# Designing an antibody Fv against a bacterial DnaJ domain-containing protein

The target is a bacterial DnaJ domain-containing protein: KESEQIKIDKAYKLLNVSQGEELSEIKKRFKKLLYKYHPDRVYNQGQEVVDKYTLTFQSIQAAFETIQADKSTQTTLRAS

The starting heavy and light variable domains, each numbered sequentially, are: VH: QVQLVQSGAEVKKPGSSVKVSCKASGGSLSKYSVSWVRQAPGQGLEWMGGITPKYNLTNYAQKFQGRVTITADESSAYMELSSLRSEDTAVYYCATGDPNYLNGPLEYWGQGTLVTVSS VL: DIQMTQSPSTLSASVGDRVTITCRASQNVYSVLAWYQQKPGKAPNLLIYKASVLQTGVPSRFSGSGSGTEFTLTISSLQPDDLATYYCQQYDDPSTFGQGTKVEVK

This is the structural model for those sequences.
């Protein structure tokens, strides 16, 4: 539970959005970040740069998924 | 590898709407992005918009903003174009790409759906 | 929206010729560019993405180069199966296609 809240807090911080913002506004920022960090943008800048963009891209996706789950009616799937 | 099967040809009157479907054969669209691309007779390809079903995230070309709606369910994507005009006569394609790379590249294409708008 | 301009619009060539098609973007699209082949009555077929990466199953006579605003598709030795219309696509945001290049015999 505490680990789950830390994961949620980090997701909002990563996308630079507050937890009170509506999902529709968060989607706009998510889309902007995905375009900015698209790995194909840096394909010709060497593998090290491509790897950095890919990791950032994946982190942005994971953060948005966490936020999306948090925003839905707080129905949390818990394996127990 | 996915096969995309689109709905059949349609003949429409000006001012009406059309909804074209695109079904993933034997599978799910949840691991793909889906774009809609049209081609008027004798003309080039025109990207209309797309959806990433995993996030329910849509993107539309400026030309079609306000007239086009793209949706998806588990196995199908849909494109609805409203306020049809004769200039909208075209073959409409759905195409899929990697959901991790927005808007393309477009690897798998449907067979196309001819929409004819005539008075 | 980013405009993509292809040249030439029509290209006449013989089997065995080296064919070069160019695509120019109105602003920097980095390497976020794909090439497609389309034959009459058929859906387009992906040839190249990331400007230079050949799609699986595409013959090695096809190659792509460029970045930023200027891109080239090359067919090193034209085959009869290559007579088609070719399109570039920037797939940054929002996506746009070039107007196409029709490759004809002679």

All structures and effects described here are computed, and none has been confirmed by experiment.

## Round 1

Heavy L102→G in CDR-H3, combined with light S31→K in CDR-L1, is predicted to diminish binding sharply. Heavy L102 rests against target L34 and Y35, while light S31 only grazes target D40, R41, Y43 and N44. The variant cannot be placed reliably on the target. Removing a hydrophobic side chain is a plausible cause, but the lysine could also contribute.

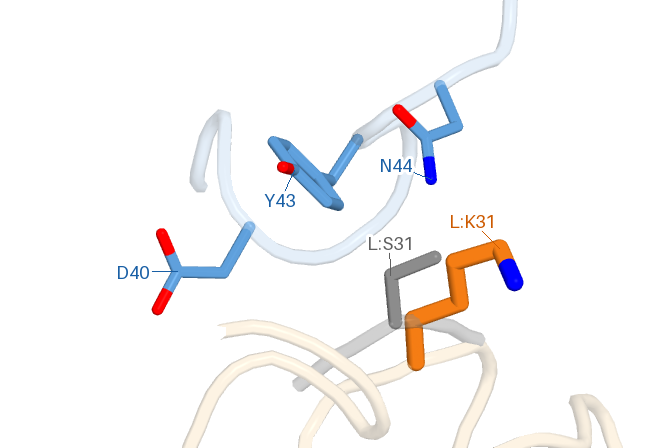
Light S31→K near target D40, Y43 and N44, with the old side chain in gray, the new one in orange and target residues in blue. Dashes in these pictures mark polar contacts in a single prediction; the description keeps to bonds found in a majority of the models.

## Round 2

Light V32→S, in CDR-L1, leaves predicted affinity essentially unchanged. Valine leans on target D40 and R41, which the smaller serine scarcely reaches. Hydrogen bonds appear from heavy Y101 to target D40 and from heavy N103 to target Y35, perhaps offsetting the loss. The starting sequence remains the working design.

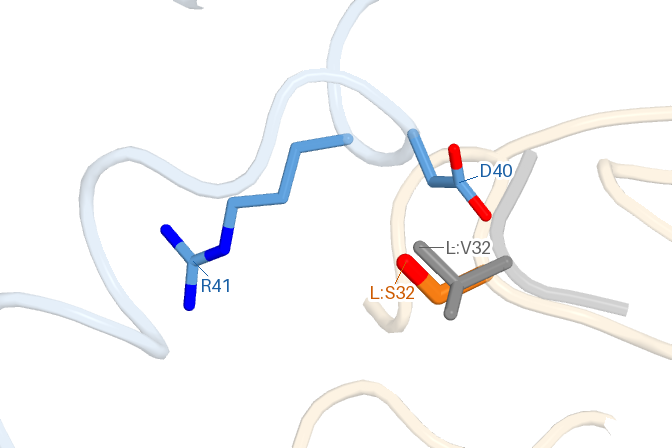
Light V32→S beside target D40 and R41.

## Round 3

Heavy L57→G (CDR-H2), light K50→D (CDR-L2) and light D93→E (CDR-L3) are together strongly disfavored by the calculation. Originally, the leucine covers target K27 and F30, the lysine lies along target D40 and Y43, and the aspartate hydrogen-bonds to target Y35. No dependable complex emerges for the variant. Glycine strips away nonpolar surface and light D50 would put an acid near target D40, so either could be responsible.

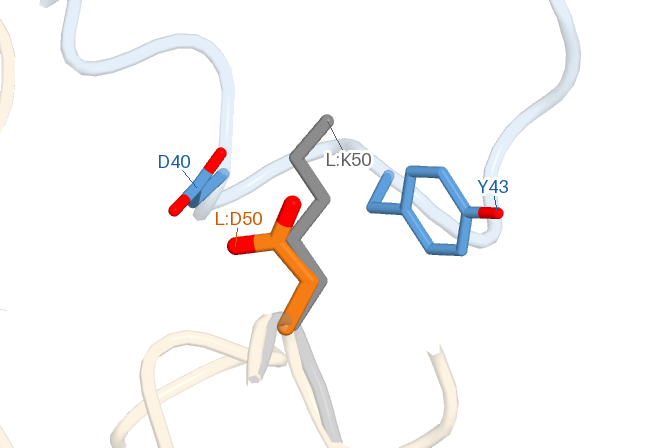
Light K50→D with target D40 and Y43, the variant laid onto the earlier design's pose.

## Round 4

With heavy K54→Y in CDR-H2 and light D92→L in CDR-L3, predicted affinity falls. Both original residues form salt bridges, heavy K54 with target E65 and light D92 with target R41. The tyrosine merely lies against E65, and the leucine brushes target Y35 and R41. Losing complementary charges probably explains the decline, though the two effects cannot be separated.

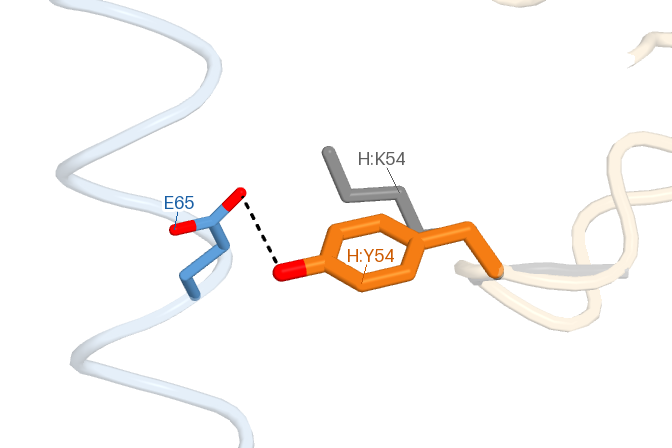
Heavy K54→Y next to target E65.

## Round 5

Heavy Y55→I in CDR-H2, paired with light S31→Y, is expected to reduce affinity severely. Heavy Y55 nestles against target F30, F64 and E65 and hydrogen-bonds to E65, with a backbone-mediated bond to target K27. Light S31 makes only glancing contacts. The variant's binding mode is uncertain; isoleucine may be a poor substitute for the ring, or the new tyrosine may crowd the target loop around D40.

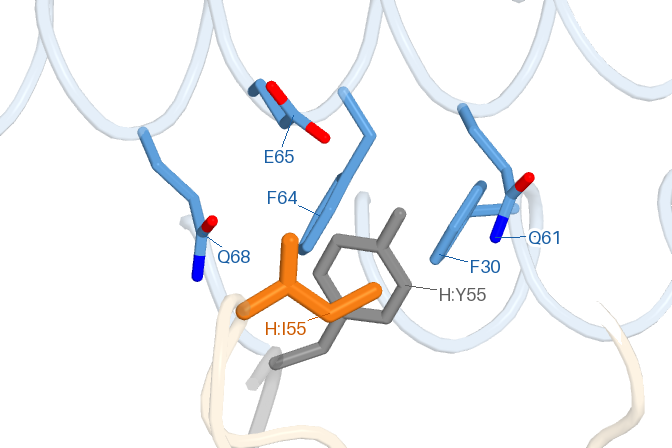
Heavy Y55→I among target F30, Q61, F64, E65 and Q68.

## Round 6

The calculation heavily disfavors heavy L57→E together with light Y30→W in CDR-L1. The leucine had been lying on target K27 and F30, and the tyrosine on target R41, but the variant finds no convincing position. Although glutamate might pair with K27, it would also bring a charge against the nonpolar F30 ring. This round alone cannot say which substitution matters.

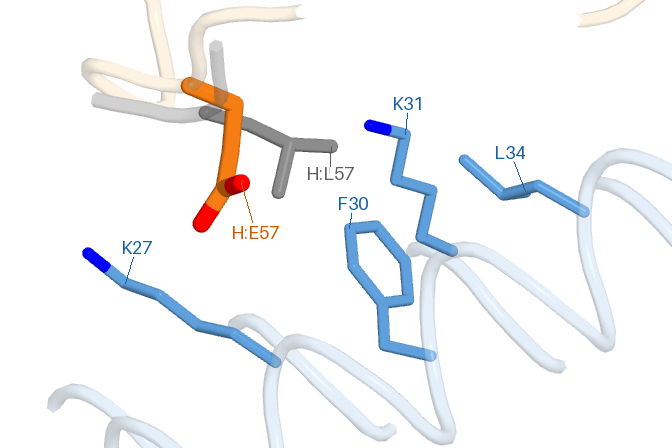
Heavy L57→E facing target K27, F30, K31 and L34.

## Round 7

Light Y30→W on its own has no appreciable effect on predicted binding, and the working design keeps tyrosine. Tryptophan lies against target R41 much as tyrosine does, and heavy N103 gains a hydrogen bond to target Y35. Since the larger ring is tolerated, heavy L57→E becomes the likely cause of the previous round's loss.

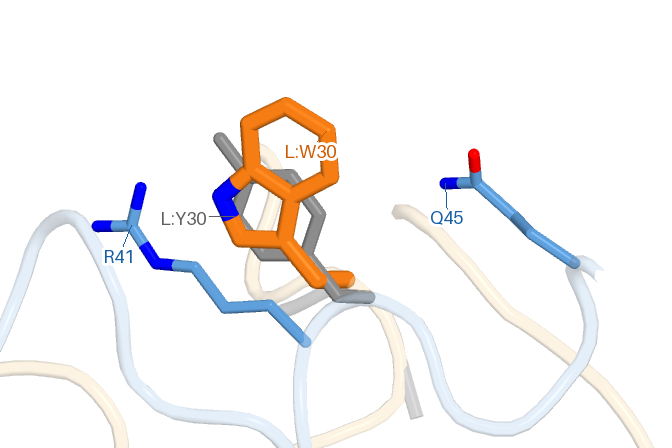
Light Y30→W near target R41 and Q45.

## Round 8

Heavy Y55→T, with heavy N103→V in CDR-H3, is predicted to diminish binding. Threonine still meets target F64 and E65 and gains a backbone hydrogen bond with target Q68, but loses tyrosine's contact with target F30 and its bonds to K27 and E65. Heavy 103 stays peripheral, skimming target H38 instead of Y35.

Nearby, heavy N56 releases target K27, and heavy N100 switches its hydrogen bond from target Q61 to Q58. Threonine seems too small for this site, although its effect is not isolated.

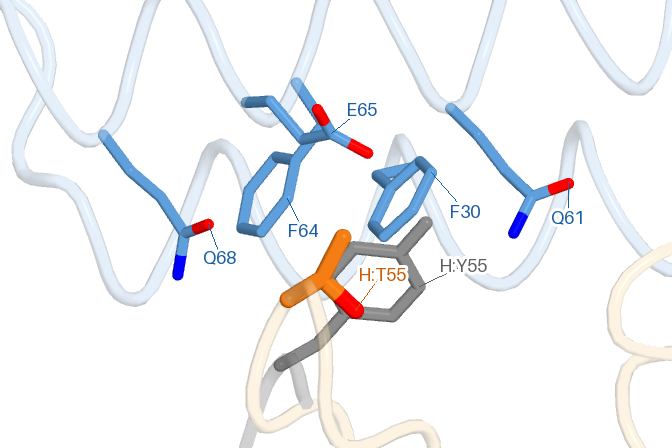
Heavy Y55→T with target F30, Q61, F64, E65 and Q68.

## Round 9

Predicted affinity holds steady with light S52→K in CDR-L2. Serine hardly reaches target Y43, whereas the longer lysine lies against it, and the hydrogen bond from heavy N103 to target Y35 appears again. Extra contact at this edge apparently adds little, and the substitution is not retained.

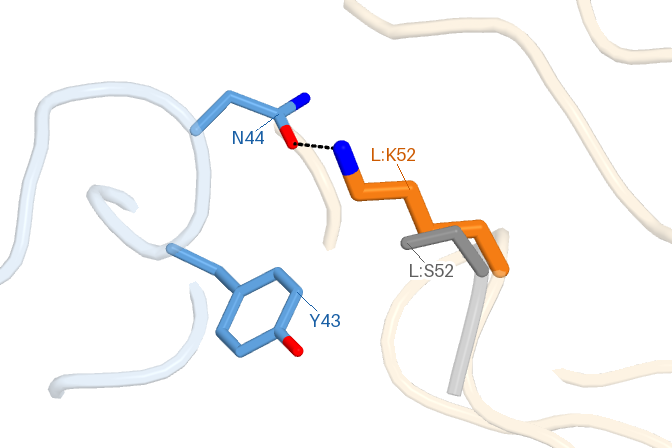
Light S52→K beside target Y43 and N44.

## Round 10

Heavy Y55→W is expected to enhance affinity, and this variant becomes the working design. Tryptophan preserves tyrosine's contacts with target F30 and F64 and its hydrogen bond to E65. It also reaches target Q61, while the backbone bond to K27 gives way to one with Q68.

The surroundings adjust: heavy Y101 gains target F57 but eases off D40, and heavy L102 gains target K31. Heavy K54 loses its salt bridge, and heavy N100 touches target Q61 without hydrogen bonding. The net gain suggests that the broad indole fills this aromatic patch better while still supplying a hydrogen-bond donor.

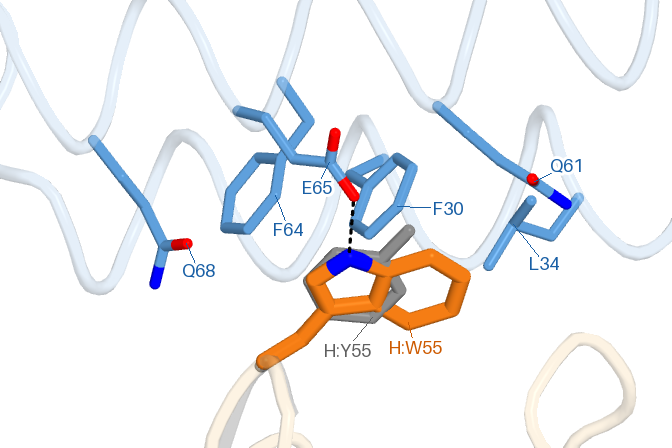
Heavy Y55→W among target F30, L34, Q61, F64, E65 and Q68.

## Round 11

Predicted affinity falls steeply with heavy Y101→Q in CDR-H3. Tyrosine sits against target H38 and F57. With glutamine the Fv adopts a different pose, in which this residue touches target K13 and hydrogen-bonds to N16. The ring therefore appears to help hold the antibody at its site, a role that a flexible amide fills poorly.

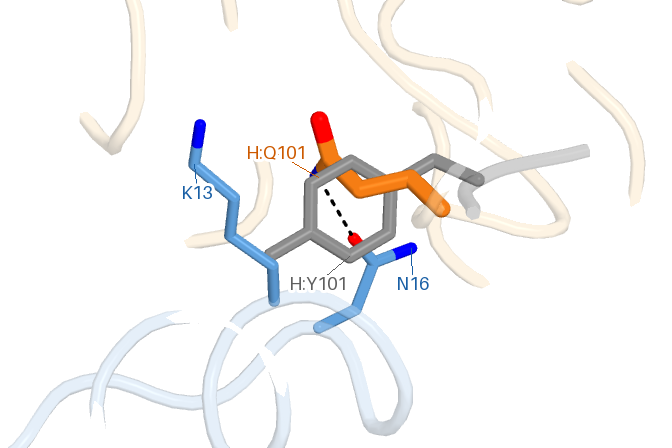
Heavy Y101→Q with target K13 and N16, the old binder laid onto the new pose.

## Round 12

Heavy L57→V is neutral in the calculation, so leucine stays. Valine maintains the same contacts with target K27, F30 and K31, and heavy W55 now reaches target L34. Set beside the glycine and glutamate variants, this suggests that the position needs a nonpolar side chain but allows some latitude in size.

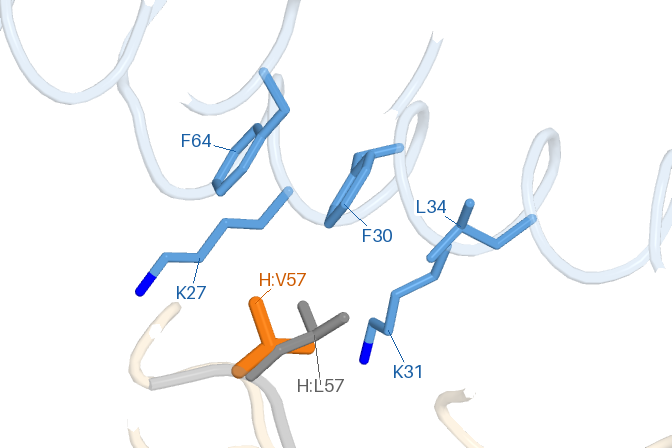
Heavy L57→V with target K27, F30, K31, L34 and F64.

## Round 13

Heavy N56→D in CDR-H2, light S31→I and light D93→E are jointly predicted to boost binding, and all three enter the working design. Heavy D56 keeps the backbone hydrogen bond with target K27 and adds a salt bridge to it. Light I31 settles against target D40 and Y43, which serine only grazed. Light E93 reaches target Y35, with which aspartate had by now little contact.

In CDR-H3, heavy N100 gains hydrogen bonds with target H38 and Q61, and heavy Y101 gains one with D40 while leaving F57. Light V32 draws back from target D40. Charge pairing and a closer fit could both help, but no single substitution can be credited.

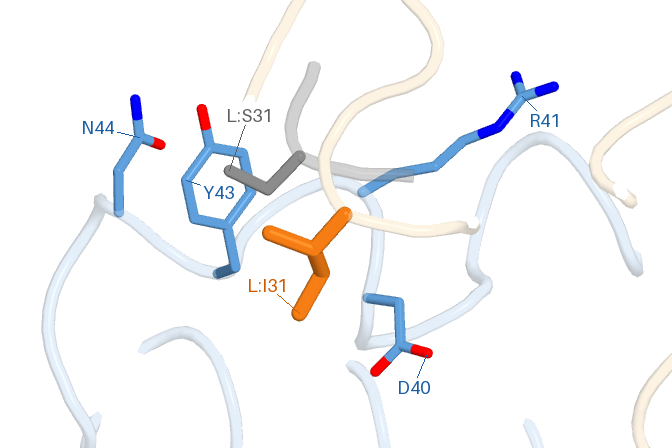
Light S31→I beside target D40, R41, Y43 and N44.

## Round 14

The combination of heavy N100→F in CDR-H3 and light Y30→F is expected to reduce affinity. Heavy F100 retains contact with target F57 and the backbone bond with H38, and adds P39, but cannot hydrogen-bond to Q61. Light F30 lies on target R41 and Y43 just as tyrosine did. Heavy N59 also loses its bond to target Y35, and heavy Y101 loosens against D40. The missing polar contacts are a plausible, unproven explanation.

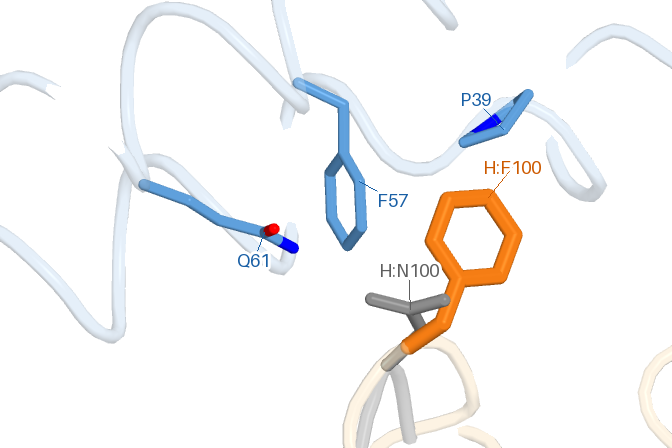
Heavy N100→F near target P39, F57 and Q61.

## Round 15

Predicted affinity rises with light V32→S plus light P94→T in CDR-L3, and both are carried forward. Valine and serine alike only skim target D40. Threonine comes just within reach of target Y35, where proline had no steady contact, and heavy N103 loses a hydrogen bond to Y35.

These contacts do not explain the gain. Light V32→S was neutral in round 2, so replacing proline may let the loop settle differently, but the background has changed and P94→T is not tested alone.

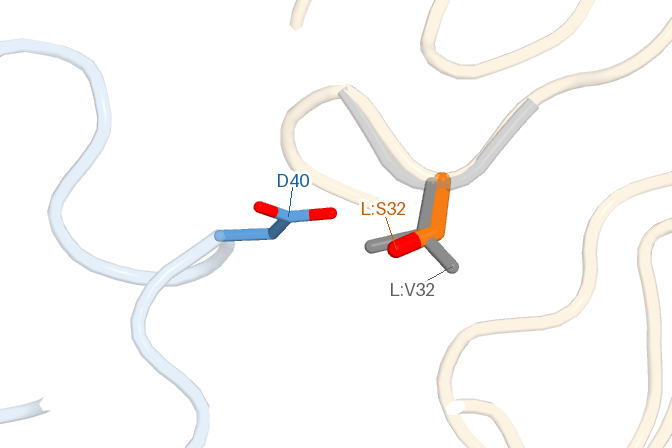
Light V32→S next to target D40.

## Round 16

Reverting light E93→D makes little difference to predicted binding. Glutamate now lies against target Y35 and forms a salt bridge with R41, whereas the shorter aspartate retains only faint contact with Y35. The bridge seems dispensable, perhaps because light D92 also pairs with R41. The working design keeps glutamate.

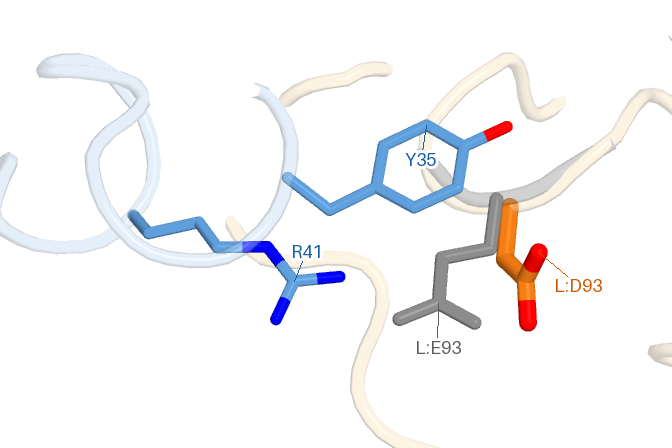
Light E93→D with target Y35 and R41.

## Round 17

Heavy P53→R in CDR-H2, heavy N100→R and light I31→A are collectively disfavored by the calculation. Neither residue at heavy 53 engages the target steadily. Heavy R100 keeps target H38 and F57 but, like phenylalanine, loses the hydrogen bond to Q61. Light A31 still meets target Y43 but no longer D40, which gains a salt bridge from light K50. Either lost contact could matter, as could altered loop shape without the proline.

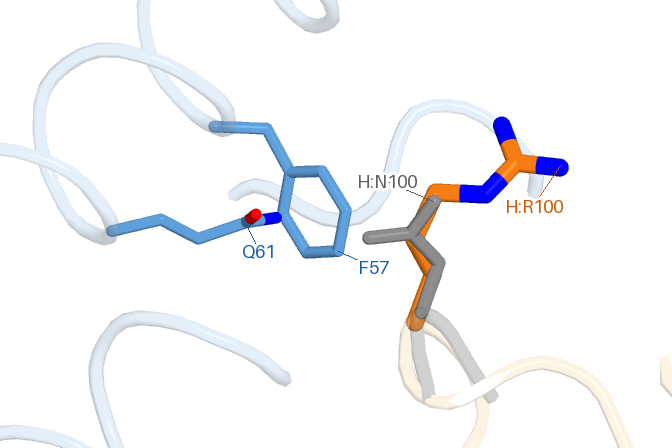
Heavy N100→R near target F57 and Q61.

## Round 18

Reverting heavy D56→N leaves predicted affinity about level, and aspartate stays. The backbone hydrogen bond with target K27 survives while the salt bridge disappears, suggesting that the charge contributes little. With both this reversion and that of round 16 neutral, light S31→I is the likeliest source of the round 13 gain, though it is never isolated.

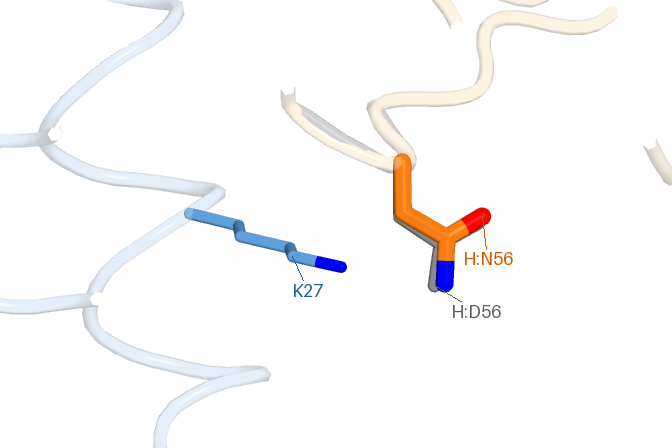
Heavy D56→N beside target K27.

## The final design

The best design overall is the one from round 15, carrying heavy Y55→W and N56→D and light S31→I, V32→S, D93→E and P94→T. Its interface is modelled with confidence, and it is predicted to bind far better than the starting Fv.

Its sequences are: VH: QVQLVQSGAEVKKPGSSVKVSCKASGGSLSKYSVSWVRQAPGQGLEWMGGITPKWDLTNYAQKFQGRVTITADESSAYMELSSLRSEDTAVYYCATGDPNYLNGPLEYWGQGTLVTVSS VL: DIQMTQSPSTLSASVGDRVTITCRASQNVYISLAWYQQKPGKAPNLLIYKASVLQTGVPSRFSGSGSGTEFTLTISSLQPDDLATYYCQQYDETSTFGQGTKVEVK

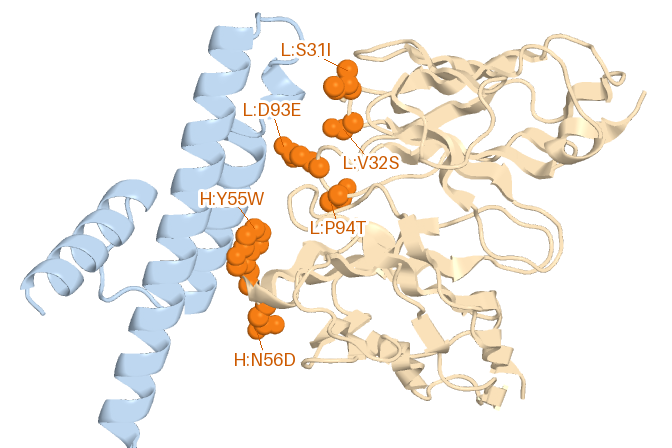
The whole final complex, with the target in pale blue, the binder in pale orange and side chains that differ from the start as orange spheres.

## What this target wants from a binder

On the target's helices, the predictions favor aromatic and aliphatic side chains from the heavy chain. The clearest preference is tryptophan at heavy 55, covering target F30 and F64 and hydrogen-bonding to E65. Heavy 57 suits leucine or valine against target K27, F30 and K31, and heavy 101 favors tyrosine over glutamine beside target H38 and D40. Evidence from combined substitutions also supports heavy L102 against target L34 and Y35, and heavy N100 bonded to target Q61.

Around the target loop, the predictions favor a light chain with an aromatic residue at position 30 against R41, probably isoleucine at 31 against D40 and Y43, and an acid at 92 paired with R41. Light S32 and T94 are favored as a pair, for unclear reasons. The added salt bridges from heavy D56 and light E93 each appear optional.

The changes to avoid are glutamine at heavy 101 and, very likely, glutamate at heavy 57. Less certainly, because they occur only in combinations, the predictions also disfavor glycine at heavy 57 or 102, smaller nonaromatic residues at heavy 55, bulky replacements at heavy 100, lysine or tyrosine at light 31, and an acid at light 50 facing target D40.